User: The target is ribosomal RNA small subunit methyltransferase G, an enzyme that methylates bacterial 16S ribosomal RNA. The binder is an 82-residue minibinder.

Target sequence: MSFRWVSSSGCRSGGSSRSTRRKRPSRHARSEQTGVRSESVGPHERLRRGLNRIGIELIPAQYEALELYLTELRRWASQVNLTGLRTEEAIIREGFLRSFAHRAAFEPTPLLKAVDVGSGAGFPGLVLKIGYPEIDMTLLEPRRRRATFLRFVIRQLGLTGIQCIQRRVEELCEDAEHRGRYDVAFARAVGPVQEVARMTKPLLKSGGRLILQAGQEARDTLSSLRPALDALGLRVESREAAAPDQGAPPTHLLILAKVDGT

Starting binder sequence: MSEEDRRFNRAIRFLFSLLADVSTKDDAAVEQYLRDSGLSARSRRLMKKAVKIFRDDDIPDDEFQREMERFYREFAEEIDRE

In silico complex, binder last:
Amino acid sequence: MSFRWVSSSGCRSGGSSRSTRRKRPSRHARSEQTGVRSESVGPHERLRRGLNRIGIELIPAQYEALELYLTELRRWASQVNLTGLRTEEAIIREGFLRSFAHRAAFEPTPLLKAVDVGSGAGFPGLVLKIGYPEIDMTLLEPRRRRATFLRFVIRQLGLTGIQCIQRRVEELCEDAEHRGRYDVAFARAVGPVQEVARMTKPLLKSGGRLILQAGQEARDTLSSLRPALDALGLRVESREAAAPDQGAPPTHLLILAKVDGT
Amino acid sequence: MSEEDRRFNRAIRFLFSLLADVSTKDDAAVEQYLRDSGLSARSRRLMKKAVKIFRDDDIPDDEFQREMERFYREFAEEIDRE
């Protein structure tokens, strides 16, 4: 199996450099705390630092793919309502690094069949596919403009073993090609945990799991959620992954395992 | 990246540049943008149709997908003939 990365430089309107001409100050100069910002740190170094904190190592081609993806995210963001993340730093921290943190909740074995429900800008599914190219990934995104963006990036990066399906999850659950076919499902910030679980469970194989990035409210209410999830045939546990940045909170994941017989 | 993938990406990138520069569903503004673009008359007609399809929230998803795929192919072919 070949997981080759493809540069999109021929389709771009130009290569941009940083907006400032100032050389990145040394670490010692930043310790003065005189309003110097870390904006001089490039996206590659931000990614590298955050991935180290999470315990993930990527090869240079994967960094290049993420940087091209970042460029396209920023270019398309105002036109497509892809994400509420407004800055390069926020996209890297909250989009990319928290997506990679989902690695704590699953094993990316060859041909693992995964679906990302309500993929939006591609978080976490597209990010995880870049990091673990052996996954068979489906990005499910019902909004046509977001789906167009995802297909564009997939082609620009030359990714294989991934597709974007423009359908609602309810429709996919009625399709025999998808119902009960997935080892892992992801969903990020797509609604109340119970509703996401109910809508997504029919896609899972026996023994499959749904992995959710949980906000503070879901974490605080986990014990009250457990009976409702048990009634849906889903056993829940929580998992915490390392923070993507110093001073940022850890990434909180809920793992909803499908109980056999459903 | 395949040559077909490059052509697809060029078509959609042009479409999104237009959508970024024309903030409303103003057909006259779209036409003016296209007249200033240097595109052939056929490329302009293809792009006008693509803008209408892309902005139309009521078009069925199957039709949207077919029309956008046709646009990507035909626009790329027309650009290559220049």
């Amino acid at each position: 199996m070949s997981f080759r990365w493809v540069s999109s430089s021929g389709c771009r309107s130009g290569g941009s450099s940083r907006s400032t001409r100032r050389k990145r100050p040394s670490r010692h100069a930043r310790s003065e705390q005189t309003g110097v910002r870390s904006e001089s740190v490039g996206p590659h170094e931000r990614l590298r630092r955050g991935l180290n904190r999470i315990g993930i190592e990527l090869i240079p081609a994967q960094y290049e793919a993420l940087e091209l993806y970042l460029t396209e995210l920023r270019r398309w963001a105002s036109q497509v309502n892809l994400t509420g993340l407004r800055t390069e730093e926020a996209i890297i921290r909250e989009g990319f690094l928290r997506s990679f943190a989902h690695r704590a909740a699953f094993e990316p074995t060859p041909l693992l069949k995964a679906v990302d429900v309500g993929s939006g800008a591609g978080f976490p599914g597209l990010v995880l596919k870049i990091g673990y190219p052996e996954i068979d990934m489906t990005l499910l995104e019902p909004r046509r403009r977001r789906a167009t963006f995802l297909r564009f990036v997939i082609r620009q990066l030359g990714l294989t073993g991934i597709q974007c399906i423009q359908r609602r999850v309810e429709e996919l659950c009625e399709d025999a090609e998808h119902r009960g076919r997935y080892d892992v499902a992801f969903a990020r910030a797509v609604g109340p945990v119970q509703e996401v679980a109910r809508m997504t469970k029919p896609l899972l194989k026996s023994g499959g799991r749904l992995i959710l990035q949980a906000g503070q409210e879901a974490r605080d209410t986990l014990s009250s959620l457990r009976p409702a999830l048990d009634a849906l045939g889903l056993r829940v546990e929580s998992r915490e992954a390392a923070a993507p940045d110093q001073g940022a909170p850890p990434t909180h994941l809920l793992i909803l395992a499908k109980v056999d017989g459903t | 990246m395949s040559e077909e993938d490059r052509r697809f990406n060029r078509a959609i990138r042009f479409l999104f540049s237009l959508l970024a520069d024309v903030s409303t569903k103003d057909d006259a503004a779209v036409e003016q943008y296209l007249r200033d673009s240097g595109l052939s008359a056929r490329s302009r007609r293809l792009m006008k149709k693509a803008v209408k399809i892309f902005r139309d929230d009521d078009i069925p998803d199957d039709e949207f997908q077919r029309e956008m795929e046709r646009f990507y192919r035909e626009f790329a072919e027309e650009i290559d003939r220049e």

What does the target's site look like?

Reply: It is a mostly helical surface, rich in arginine. Target residues Arg75, Arg144, Arg145, Arg151 and Arg155 give it positive charge, Glu72 adds a negative spot, and Trp76, Phe149 and Phe152 offer aromatic surface. The starting binder meets it with helix 1, the end of helix 3, the loop that follows, and helix 4. Nothing here has been tested in the laboratory: the structures and every effect on binding are a model's predictions.

User: Take N9E/I12A/L19Y/I59V, with three replacements in helix 1 and one in the loop. How does that variant compare with the starting design as the parent sequence?

Reply: It is predicted to weaken binding, so the parent sequence stays. In the parent, binder Asn9 contacts target Phe152 and Gln156 and hydrogen-bonds to Gln156. Ile12 rests against Phe152, Leu19 only grazes Gln79, and the backbone of Ile59 hydrogen-bonds to Arg144. The model finds no reliable placement for the variant, so its new contacts are unknown. Alanine's smaller side chain at position 12 may give up contact with Phe152, but four changes came together and none can be singled out.

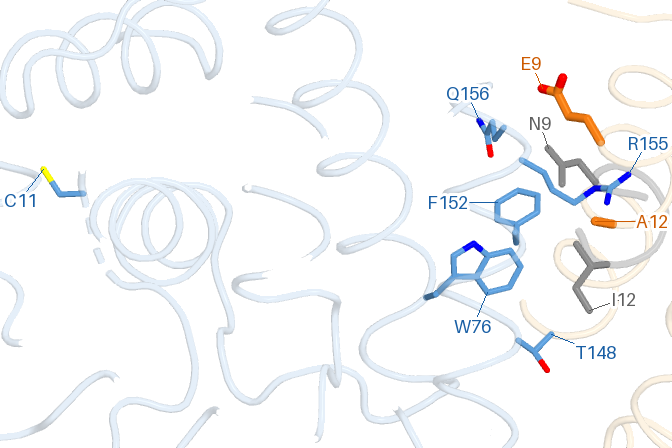
Close-up of N9E and I12A near target residues Trp76, Phe152, Arg155 and Gln156, with the old side chains gray, the new ones orange and the target's residues blue. The close-ups each come from a single predicted structure, whose polar contacts are dashed; the description keeps to bonds found in a majority of the models.

User: And S23N/S43A/F54W/M68F? Position 23 is in helix 1, 43 and 54 are in helix 3, and 68 is in helix 4.

Reply: Predicted binding is improved, and this variant becomes the parent sequence. Phe54 lies against target Arg145 and Thr148; Trp54 keeps both contacts, and its backbone hydrogen bond to Arg145, while also reaching Trp76. Phe68 lightly meets Thr148, where Met68 had no lasting contact. Positions 23 and 43 have no steady target contact before or after. Tryptophan's larger aromatic surface probably helps, though the four replacements were not separated.

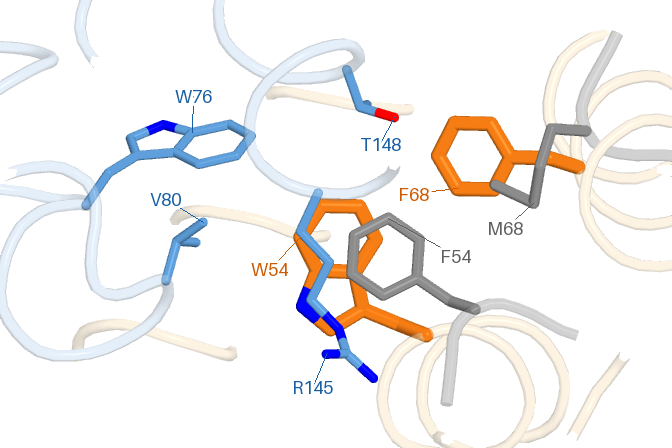
Close-up of F54W and M68F with target residues Trp76, Val80, Arg145 and Thr148.

User: Now F64M, a single replacement in helix 4. Does methionine serve there?

Reply: By the model, this variant is far less likely to bind, and it is not carried forward. Phe64 sits against target Arg144 in the parent sequence. With Met64 the complex has no dependable predicted pose, so the replacement contact cannot be described. Methionine is also hydrophobic, so the likely loss is the flat aromatic face that phenylalanine offers the arginine.

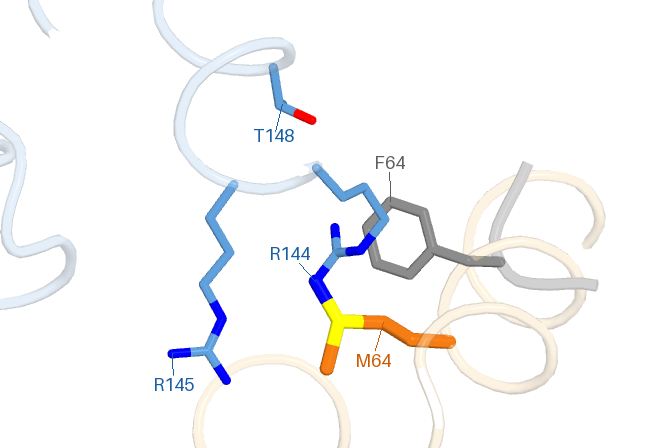
Close-up of F64M with target residues Arg144, Arg145 and Thr148.

User: What about F8Y in helix 1, which keeps the ring and adds a hydroxyl?

Reply: The model predicts stronger binding, and F8Y joins the parent sequence. Phe8 touches target Phe152 and Arg155, and Tyr8 touches the same two residues. The listed contacts therefore don't explain the gain; they show only that the aromatic contact survives the added hydroxyl.

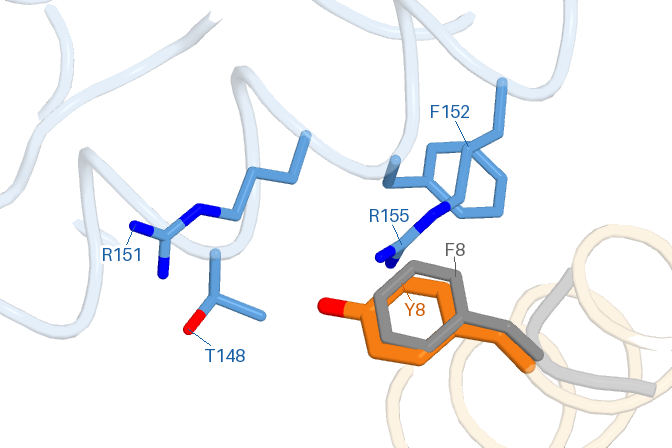
Close-up of F8Y with target residues Thr148, Arg151, Phe152 and Arg155.

User: Next is F16N/D61E, pairing a helix 1 replacement with one in helix 4. What happens?

Reply: It is predicted to impair binding severely, leaving the parent sequence unchanged. Phe16 nestles against target Trp76, Gln79 and Val80, while Asp61 forms a salt bridge with Arg144 and a hydrogen bond with Gln166. No trustworthy pose emerges for the variant. Asparagine is small and polar, so it probably cannot replace phenylalanine's aromatic contact, but the share due to D61E, which keeps the negative charge, remains unknown.

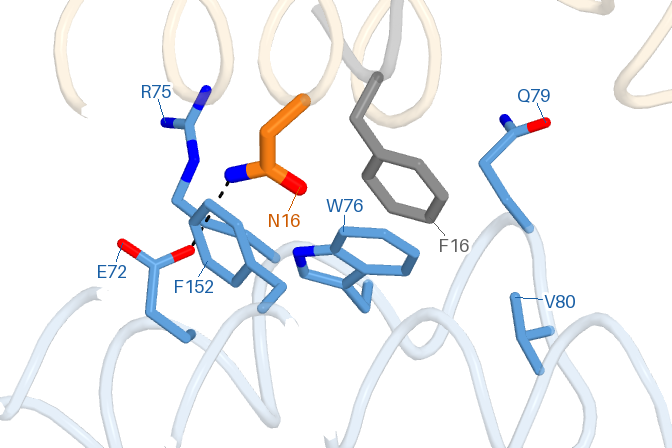
Close-up of F16N with target residues Trp76, Gln79, Val80 and Phe152.

User: Back at position 64, how does F64K do?

Reply: Predicted binding is greatly reduced, and the parent sequence is kept. Phe64's contact with target Arg144 is again what is at stake, and again the model settles on no clear pose. Lysine removes the aromatic ring and brings a positive charge towards a positively charged arginine, a plausible source of repulsion.

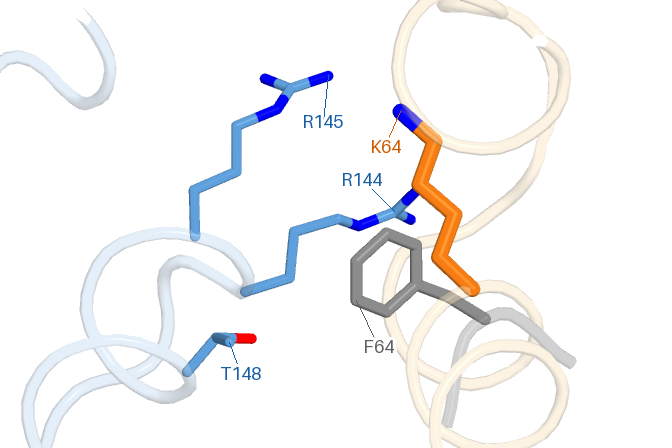
The F64K variant laid onto the earlier design's pose, with target residues Arg144, Arg145 and Thr148.

User: Consider R13Y/D57Q, which removes a charge from helix 1 and another from the loop. What is the effect?

Reply: This variant is much less likely to bind, by the model, and is set aside. Arg13 forms a salt bridge with target Glu72, contacts Phe152 and hydrogen-bonds to Gln156, despite having the like-charged Arg75 nearby. Asp57 forms a salt bridge with Arg145. Neither tyrosine nor glutamine carries the charge needed for those salt bridges, which may account for the loss. The variant's own pose is too uncertain to read, and the two effects cannot be divided.

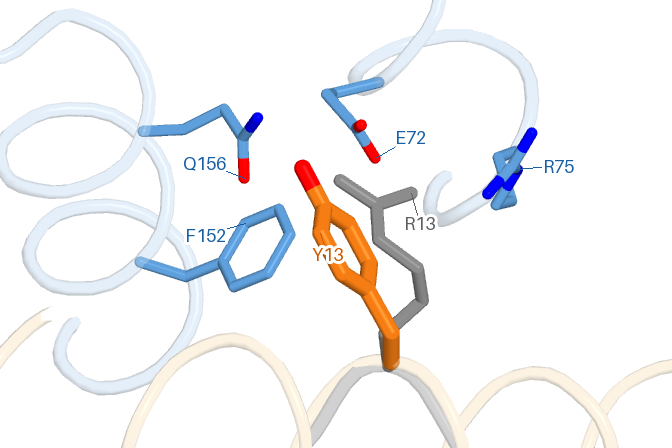
The R13Y variant laid onto the earlier design's pose, with target residues Glu72, Arg75, Phe152 and Gln156.

User: And L15G/T24S, one replacement in helix 1 and one in the loop after it?

Reply: The variant is predicted to strengthen binding by a large margin, and it becomes the parent sequence. Neither Leu15 nor Gly15 has a steady target contact; Thr24 has none, and Ser24 only brushes Gln79. The binder's pose shifts, however. Asn9 exchanges its side-chain hydrogen bond to Gln156 for a backbone one and leaves Phe152, Arg13 gains contact with Gln156, Phe16 gains Thr148, and Tyr8 loses its firm contact with Arg155. This mixed exchange does not explain so large a gain, nor does it show which replacement matters.

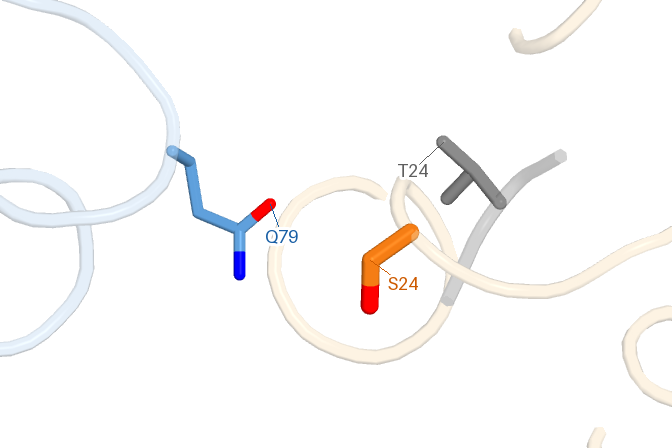
Close-up of T24S near target residue Gln79, with the old binder laid onto the new pose.

User: From that parent, what about Y8P/I12L/F16W/D61E, with three replacements in helix 1 and one in helix 4?

Reply: Predicted binding is sharply reduced, so none of these is kept. Tyr8's slight contact with target Arg155 becomes an equally slight one between Pro8 and Gln156. Ile12 sits firmly against Phe152 and Arg155, whereas Leu12 meets them only lightly. Trp16 retains Trp76, Thr148 and Phe152 but loses Phe149. Glu61 keeps its hydrogen bond to Gln166 but not the salt bridge with Arg144. Elsewhere, Phe64 gains Thr148, Arg13 loses Phe152, and Gln65 loses its hydrogen bond to Gln166. The missing salt bridge may contribute, but the four replacements are not separated.

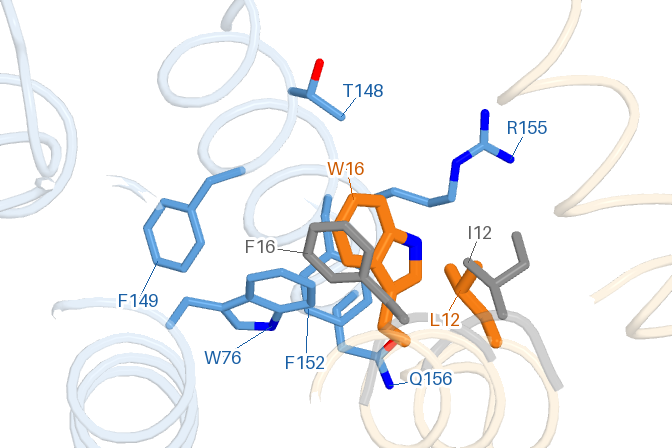
Close-up of F16W and I12L with target residues Trp76, Phe149, Phe152 and Arg155.

User: Then I12L/I59L, which swaps isoleucine for leucine in helix 1 and in the loop?

Reply: The model expects weaker binding, and the parent sequence stands. Leu12 still contacts target Arg155 but no longer Phe152, and Arg13 loses its contact with Gln156. At position 59 the backbone hydrogen bond to Arg144 survives. Leucine is the same size as isoleucine but branches differently, so a poorer fit against Phe152 is a reasonable inference, though I59L may also contribute.

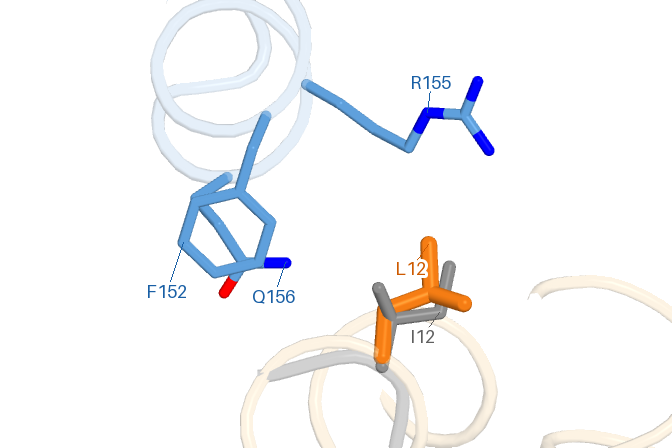
Close-up of I12L with target residues Phe152, Arg155 and Gln156.

User: How about N9E/D57S, in helix 1 and the loop?

Reply: It is predicted to weaken binding greatly, and it is not adopted. Asn9 uses its side chain to hydrogen-bond to the backbone of target Arg155, and its own backbone to hydrogen-bond to Gln156. Glu9 instead forms a salt bridge with Arg155 and a hydrogen bond with Gln156. Ser57 merely skims Arg144, while Asp57 had a salt bridge with Arg145. Losing that charge pair may outweigh the one gained at position 9, although the pair of replacements leaves this open.

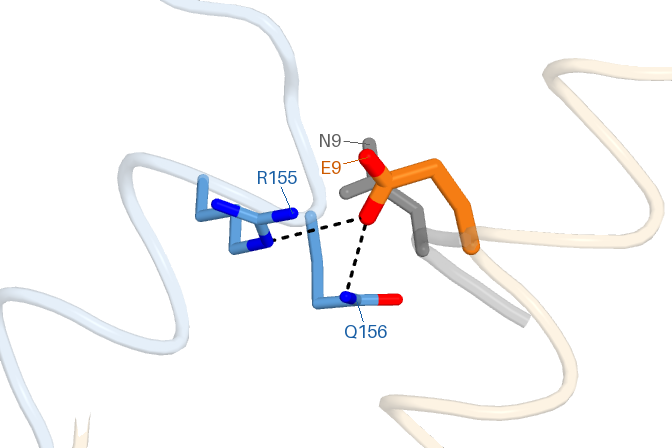
Close-up of N9E with target residues Arg155 and Gln156.

User: What does R13E/I59V do, with a charge reversal in helix 1 and a smaller side chain in the loop?

Reply: By the model it is far less likely to bind than the parent sequence, which remains in place. Arg13 contacts target Leu68, Phe152 and Gln156 and forms a salt bridge with Glu72. Glu13 loses all of that and faces Glu72 with the same charge, so repulsion is the likely problem. Val59 keeps the backbone hydrogen bond to Arg144, but its contribution was not tested alone.

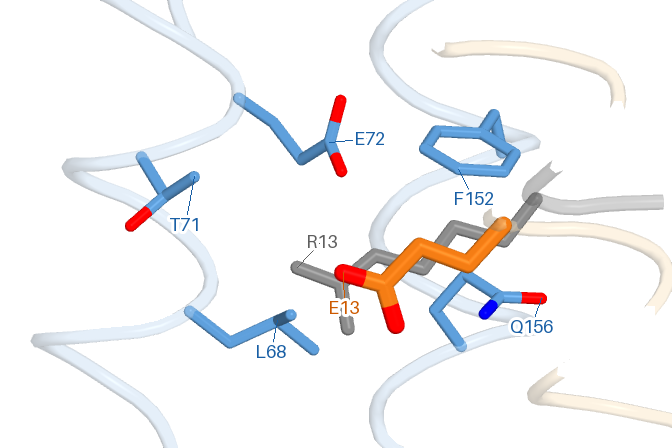
Close-up of R13E with target residues Leu68, Glu72, Phe152 and Gln156.

User: And A50V, a single replacement in helix 3?

Reply: Predicted binding is reduced, and alanine stays. Neither side chain has a steady target contact, yet the pose shifts: Arg13 loses contact with target Gln156, Gln65 loses a hydrogen bond to Thr148, and Glu69 loses a salt bridge with Arg155. The bulkier valine may disturb the binder's own packing, which would make the effect indirect.

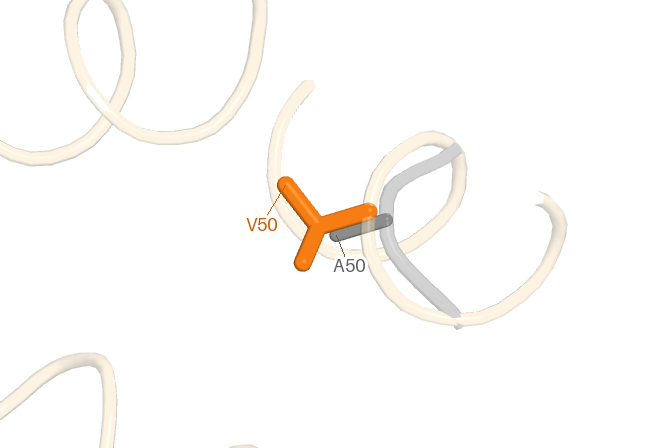
Close-up of A50V, with the old binder laid onto the new pose and no target residue close enough to be drawn.

User: What about N9P/F16P/A20V/Q65H, with three replacements in helix 1 and one in helix 4?

Reply: This variant is predicted to impair binding badly, and the parent sequence is retained. Pro9 loses both of Asn9's hydrogen bonds, to target Arg155 and Gln156. Pro16 keeps Trp76 and Phe152 but loses Thr148 and Phe149. Val20 contacts Trp76 and Gln79, without Ala20's contact with Arg75 or its backbone hydrogen bond to Gln79. His65 still hydrogen-bonds to Arg151 and Gln166, but not Thr148. The pose also shifts: new salt bridges link Arg7 to Glu67 and Asp21 to Arg75, and Tyr8 reaches Thr71, while Arg13 loses Phe152 and Gln156 and Leu19 loses Trp76. Proline fits poorly within helices, so two in helix 1 may be the main harm, though the variant cannot prove it.

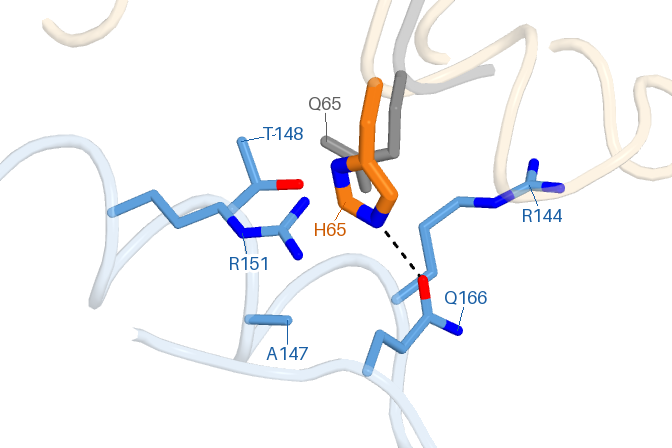
Close-up of Q65H with target residues Arg144, Thr148, Arg151 and Gln166.

User: Which sequence comes out best overall?

Reply: It is the parent sequence that combines S23N/S43A/F54W/M68F, F8Y and L15G/T24S, and it is predicted to bind far more strongly than the starting design.

Final binder sequence: MSEEDRRYNRAIRFGFSLLADVNSKDDAAVEQYLRDSGLSARARRLMKKAVKIWRDDDIPDDEFQREFERFYREFAEEIDRE

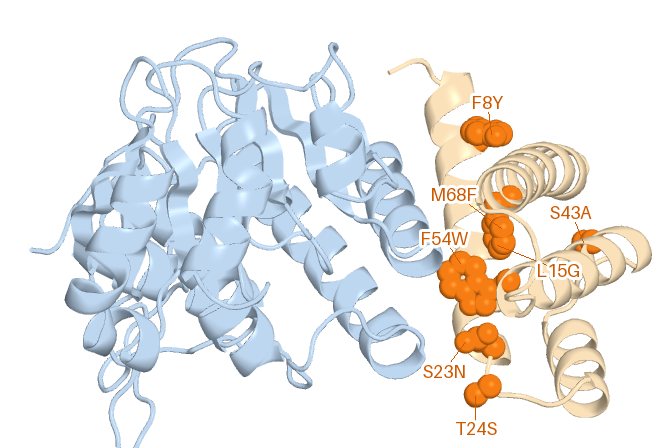
The whole final complex, with the target pale blue, the binder pale orange and the side chains that differ from the start shown as orange spheres.

User: So what does this target want from a binder?

Reply: The predictions favor an aromatic side chain at binder position 64, against target Arg144; this is the clearest lesson, since methionine and lysine each failed there alone. They also favor phenylalanine at 16, facing Trp76, Phe149 and Phe152, and isoleucine at 12, against Phe152 and Arg155. Tryptophan at 54 is promising. The evidence for these three comes from combined replacements.

Charge should complement the target: arginine at 13 for Glu72, and aspartate at 57 and 61 for Arg145 and Arg144. Every variant that altered these positions was predicted to be worse, but always with other changes present. Asparagine at 9 is likewise best left alone, with the same doubt.

Tyrosine is favored over phenylalanine at 8, and a small alanine over valine at 50, both from single replacements. Avoid lysine near Arg144 and glutamate near Glu72, and be wary of proline in helix 1. The large predicted gain from L15G/T24S is worth keeping, but its cause remains unexplained.